Q: The target is a bacterial pyruvate:ferredoxin oxidoreductase core domain-containing protein, with this sequence: MVEKRFRKLKGMQKEFGKPTYYGDKKAKTLFLAWGSNYGVVREAVDYLKKQKRSVAMLHFNRIYPFPRKEAIAFLKGAKEIITVENNYQGQFGNILKAETGIEVDGKILKYDGRPFTVEYILKRI

The starting minibinder is: GEERLEELRGRLFEMTYDALERGEPLDPDALFDTAREYIPKPIAASNFIHRTVQEAMAAYAAAQ

Co-folded model of the target and the binder:
């Protein structure tokens, strides 16, 4: 019983922190979202797919420890990588570069501390 | 070219620095609309704004 509970706990830790991929497989444009931006970025992807754009989202629910292997696997082959983050410093993009060496192609940032809207994202792509 | 982008940098810097001095939030749509007058590609405009906002915030902090 103790050994079984330990294996279950280890399995939960492995699943926690894996990023979630949504949208076209091998999309030309991959939006990187973090934390609470899941819904708004997913909605932007849905809209852009209706416009016949090859797009997807990769959403991170954990950045420490950074899911390096999973991030590299998804980002390999992406043509254009764009972060969407609600801080003026682009902290997620900086962490990604430090952990993986991958520099994003663009940043959609908000400087006012307010939640993103779909319209804000769409205006910037 | 280079003169146009330096003009843009100056405008974005002033907009950012003035907002910081007044204790007002930055207006991301105003910054973006301004940058789009100079930079046609939206993501390139966003990247340019990001760099300039960082410069203005650093300058403001240093002046405090």

Every structure and outcome here is a model's prediction, and none is an experimental measurement.

The first step is S46Q, in the binder's third helix. The starting design has no reliable pose, so the serine has no known partner. What happens?

A: The variant ranks higher and becomes the reference. Q46 lies against target R124 and hydrogen-bonds to it. Glutamine's greater length probably brings a polar group within reach of the arginine.

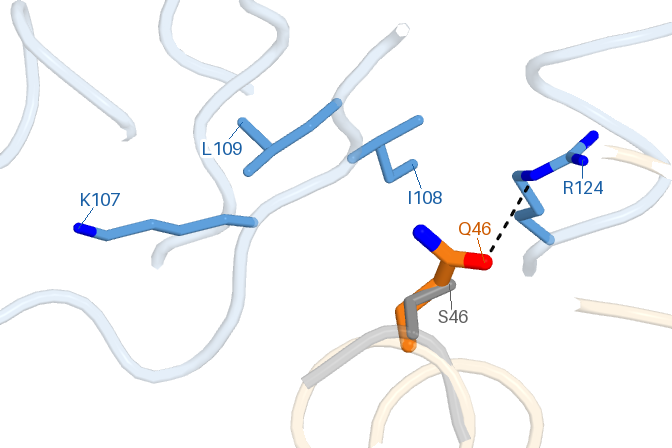
S46Q beside target K107, I108, L109 and R124, with the old side chain gray, the new one orange and target residues blue. The close-ups each come from a single predicted structure, whose polar contacts are dashed; only those that persist from model to model count as bonds in the text.

Q: Next is D29H+P42E. D29, in the second helix, forms salt bridges with target K123 and R124, while P42, in the third, rests on R124 and I125.

A: Computed binding goes down sharply, and no dependable pose remains. Losing either the negative charge at 29 or the compact ring at 42 could be responsible.

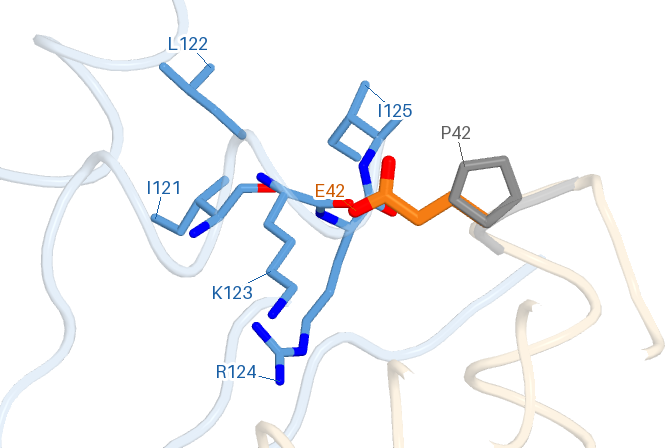
P42E, laid onto the earlier design's pose, near target K123, R124 and I125.

Q: What about F32A+M57W? F32, in the second helix, covers target K123 and R124, and M57, in the third, touches target Y88.

A: This pair ranks lower, again without a trustworthy pose. Alanine may leave the long target side chains uncovered, or tryptophan may be too bulky, but the effects cannot be separated.

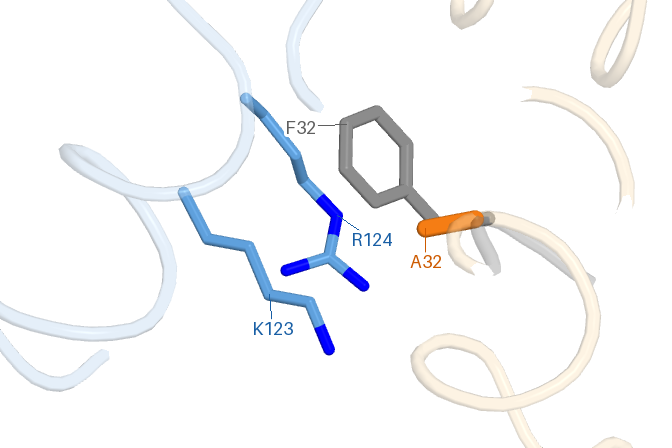
F32A with target K123 and R124.

Q: H50N changes a third-helix histidine that sits against target Q89 and L109. How does it fare?

A: It is predicted to strengthen binding greatly and becomes the reference. N50 still touches L109 and adds hydrogen bonds to target Y111 and the backbone of K107. Binder I43 also gains contact with target G106 and a backbone-to-backbone hydrogen bond with R124. The small amide seems to let the helix settle against the target's strand.

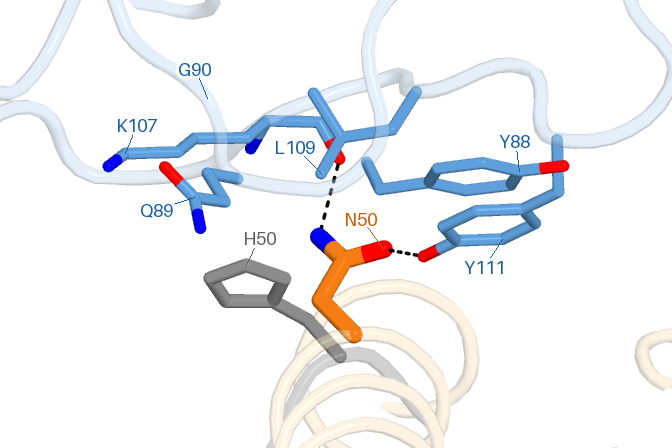
H50N among target Q89, K107, L109 and Y111.

Q: Now P28R+V53Q. P28, in the second helix, touches target D112 and Y120, and its backbone hydrogen-bonds to R124. V53, in the third, leans on target Y111.

A: The result is far inferior by the score. R28 keeps Y120 and the backbone bond but trades D112 for Y111, to which Q53 hydrogen-bonds. Binder K41 gains a salt bridge with target E80, yet I43 loses its bond to R124 and N50 its bond to Y111. Either longer, polar side chain may shift the binder's seating.

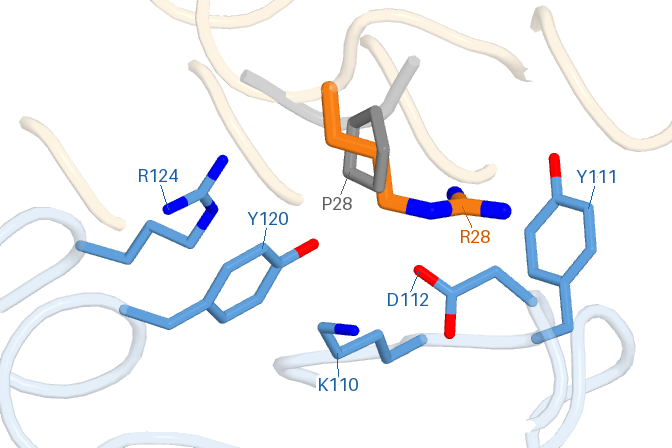
P28R near target Y111, D112, Y120 and R124.

Q: Q46W replaces the glutamine that lies along target R124 and hydrogen-bonds to it. What follows?

A: A large drop in computed binding. W46 touches target Y111 and R124, but the hydrogen bond is gone, as are binder I43's backbone bond to R124 and I49's contact with Y111. The site appears to suit a slender polar side chain over a broad ring.

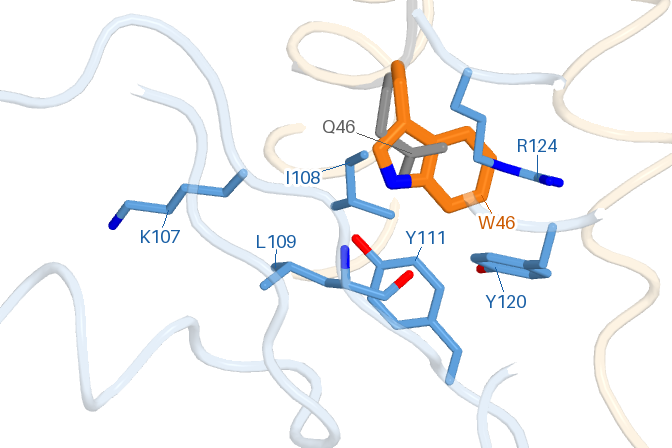
W46 in place of Q46, near target L109, Y111 and R124.

Q: And L26P+M57F? L26, in the loop before the second helix, contacts target Y111, and M57 contacts target Y88.

A: Computed binding goes up, and both mutations join the reference. Each keeps its tyrosine partner. Binder P28 and L31 now reach Y111 and D29 reaches target Y120, although I49 and N50 let go of Y111. Proline may stiffen the loop and phenylalanine may fit Y88 better, but neither can be credited alone.

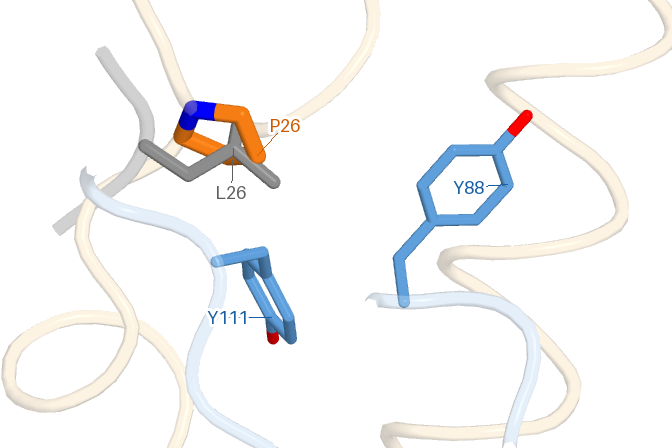
L26P with target Y88 and Y111.

Q: F32Y+F57Y adds a hydroxyl to two rings, the first lying on target K123 and R124, the second on Y88.

A: The variant ranks lower. Both rings keep their partners, and Y32 hydrogen-bonds to the K123 backbone, but binder D29 loses target Y120. One or both hydroxyls may cost more in lost water interactions or altered fit than the new bond repays.

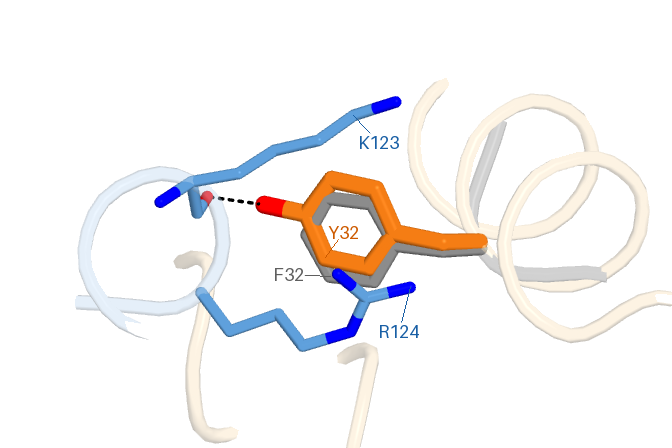
F32Y against target K123 and R124.

Q: What does R36K do? This second-helix arginine only grazes target K123.

A: Computed binding is essentially unchanged, and the reference stays. K36 has no lasting contact with the target, so this peripheral position probably matters little when its charge is kept.

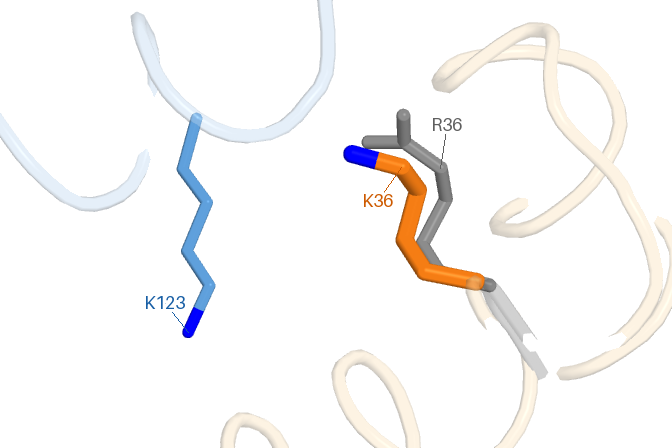
R36K near target K123.

Q: D29E+D33T alters two acids in the second helix. D29 touches target Y120 and pairs with K123 and R124, while D33 forms a salt bridge with K123.

A: Together they are predicted to weaken binding. E29 keeps all the aspartate's contacts, but T33 makes no persistent one. Binder Q46, I49 and N50 pick up target Y111. The missing salt bridge is a plausible cause, though the longer acid at 29 may contribute.

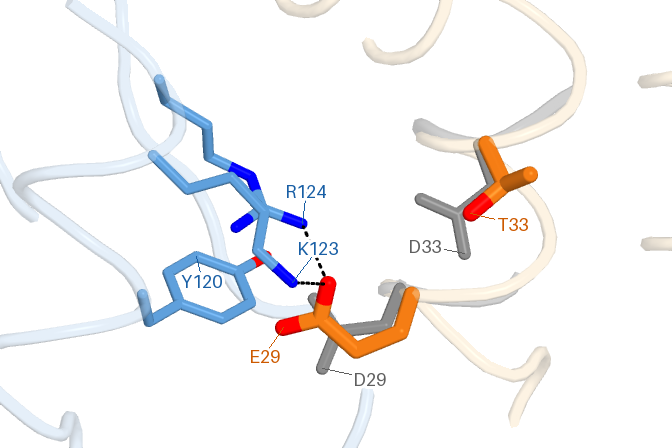
D29E+D33T facing target Y120, K123 and R124.

Q: F32I puts a branched aliphatic side chain where the ring covers target K123 and R124. Where does it rank?

A: Much lower. I32 touches the same two residues, but binder P28 loses target Y111 and D112, and D29 loses Y120. Q46, I49 and N50 again engage Y111. The flat ring may be needed to hold the second helix at a favorable angle.

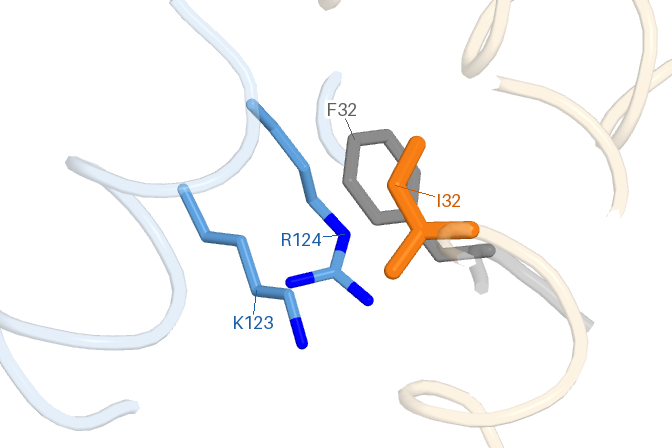
F32I beside target K123 and R124.

Q: Then comes P26M, at the loop proline resting on target Y111.

A: Computed binding falls steeply. M26 still meets Y111, and the same three third-helix contacts with it appear. However, binder P28 loses Y111, D29 loses Y120, and Q54 loses its hydrogen bond to the backbone of target Q89. This suggests that proline's restraint on the loop matters beyond its own contact.

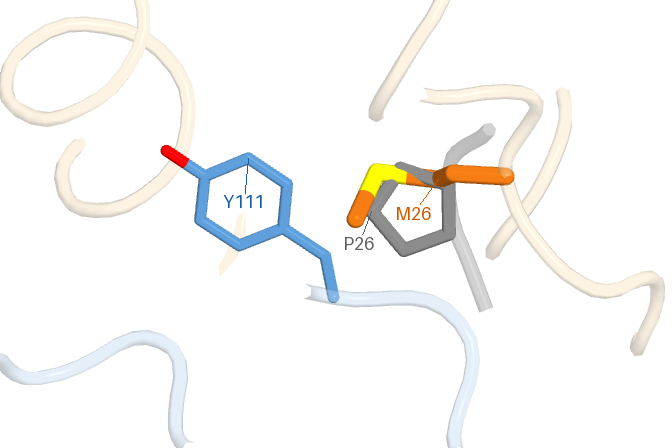
P26M next to target Y111.

Q: F32W enlarges the ring on target K123 and R124. What is predicted?

A: It is inferior by the score. W32 keeps both partners, but binder D29 loses target Y120 and D33 loses its salt bridge with K123. An aromatic face seems better tolerated than isoleucine, though the extra bulk probably disturbs the neighboring acids.

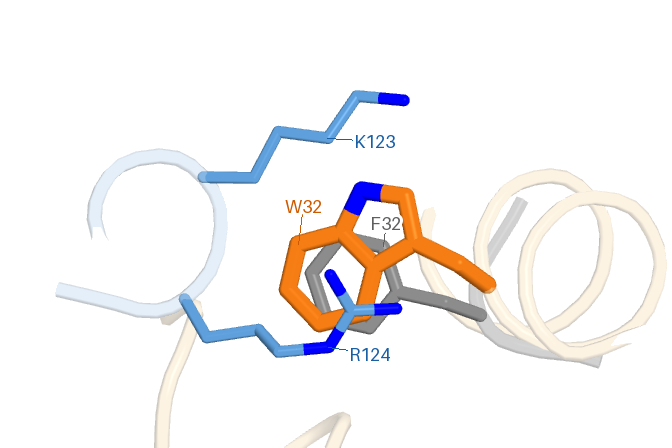
F32W over target K123 and R124.

Q: How about P42Y, where the proline nestles against target R124 and I125?

A: The prediction is for much weaker binding. Y42 keeps both contacts and adds K123, and binder Q46, I49 and N50 gain target Y111. But I43 loses its backbone bond to R124, P28 loses D112 and D29 loses Y120. A larger residue may prevent the two backbones from approaching closely.

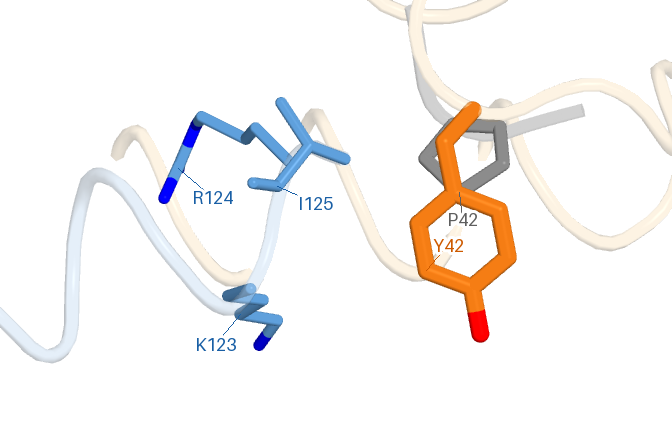
P42Y by target K123, R124 and I125.

Q: D29Q puts a neutral amide in place of the acid that touches target Y120 and bridges K123 and R124.

A: It ranks far lower. Q29 holds only a hydrogen bond to K123. Binder P28's bond to R124, D33's salt bridge and Q54's bond to Q89 all disappear, despite the familiar gains at target Y111. The negative charge probably anchors this region.

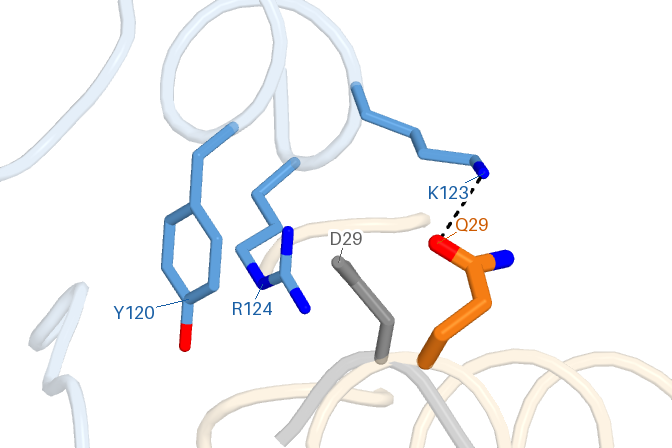
D29Q with target Y120, K123 and R124.

Q: D29N keeps nearly the shape of that aspartate, with its Y120 contact and two salt bridges, but removes the charge. What then?

A: Computed binding goes down heavily. N29 touches target K123 and hydrogen-bonds to R124, without the salt bridges or Y120. Binder Q46 gains a bond to Y111, while Q54 loses its bond to Q89. With size almost unchanged, charge is the likeliest explanation.

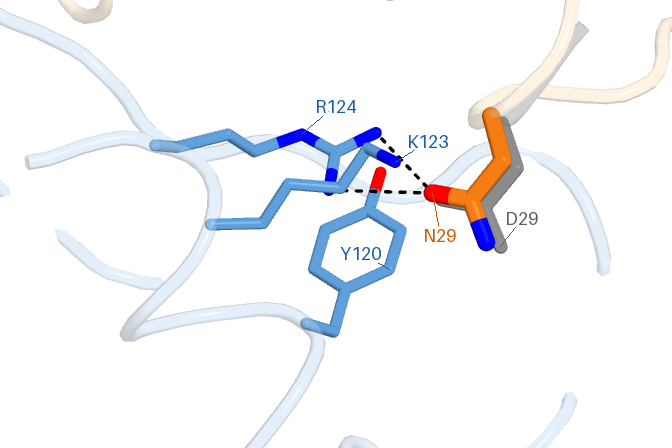
D29N alongside target Y120, K123 and R124.

Q: Consider P42W+F57R. P42 sits on target R124 and I125, and F57 on Y88.

A: This combination is greatly inferior by the score. Both new residues keep those partners, yet binder I43's backbone bond, P28's contact with target D112 and D29's with Y120 vanish. P42Y loses the same contacts, which points toward bulk at 42, although R57 may add harm.

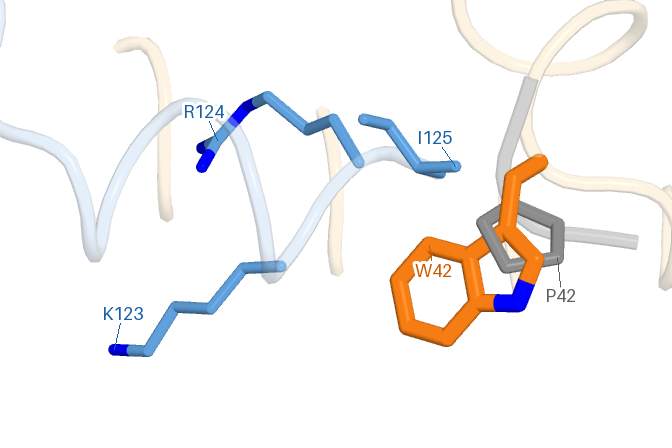
P42W against target K123, R124 and I125.

Q: D29R+L31V reverses the charge that pairs with target K123 and R124 near Y120, and shortens a second-helix leucine touching Y111.

A: The pair is predicted to weaken binding severely. Neither new residue holds a steady contact. Binder P28 loses Y111 and its bond to R124, and Q54 loses Q89, while the three third-helix contacts with Y111 return. Repulsion from the basic target residues is likely, and valine may be too short to reach Y111.

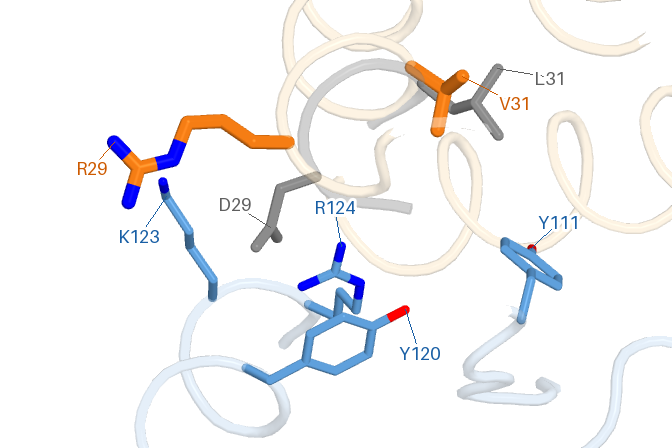
D29R+L31V near target Y111, Y120, K123 and R124.

Q: P26F places an aromatic ring where the loop proline meets target Y111. How does that compare?

A: It ranks lower. F26 touches Y111 and binder Q46 hydrogen-bonds to it, but P25 loses target D112, D29 loses Y120 and L31 loses Y111. Like methionine, phenylalanine supplies the contact but apparently not the loop shape.

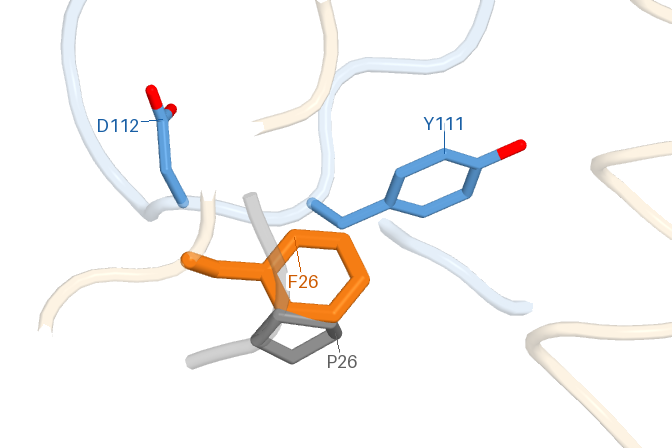
P26F close to target Y111 and D112.

Q: Which design is best overall?

A: The one carrying L26P+S46Q+H50N+M57F, which ranks far higher than the start and has a confidently predicted interface: GEERLEELRGRLFEMTYDALERGEPPDPDALFDTAREYIPKPIAAQNFINRTVQEAFAAYAAAQ

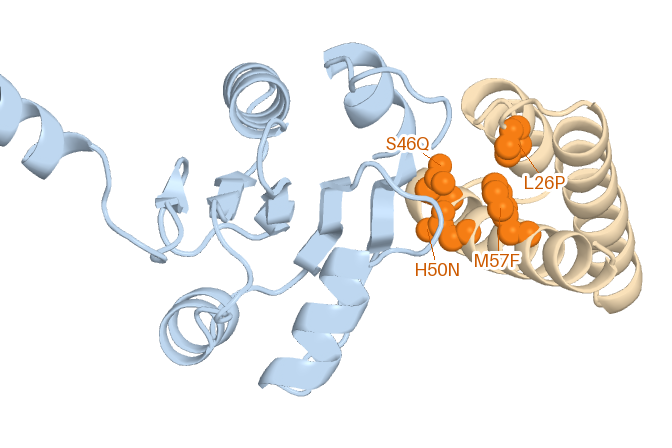
The final complex, with the target pale blue, the binder pale orange and side chains differing from the start as orange spheres.

Q: What does this target want from a binder?

A: Around target K123 and R124, the predictions favor acids at binder positions 29 and 33, with phenylalanine at 32 covering the long basic side chains. They favor compact proline at 42, beside I43's backbone bond to R124, and glutamine at 46.

Along the third helix, amides suit the target's exposed backbone: binder N47 bonds to D105 and K107, N50 to K107, and Q54 to Y88 and Q89, though only position 50 is varied. Nonpolar residues meet the tyrosines, with binder P26, P28, L31 and V53 on target Y111 and F57 on Y88. Of these, only P26 is supported by single mutations.

The predictions disfavor removing the charge at 29, bulky rings at 42 or 46, and replacing P26 or F32. Extra contacts are no guarantee either: third-helix gains at Y111 repeatedly accompany lower-ranked designs that lose contacts elsewhere.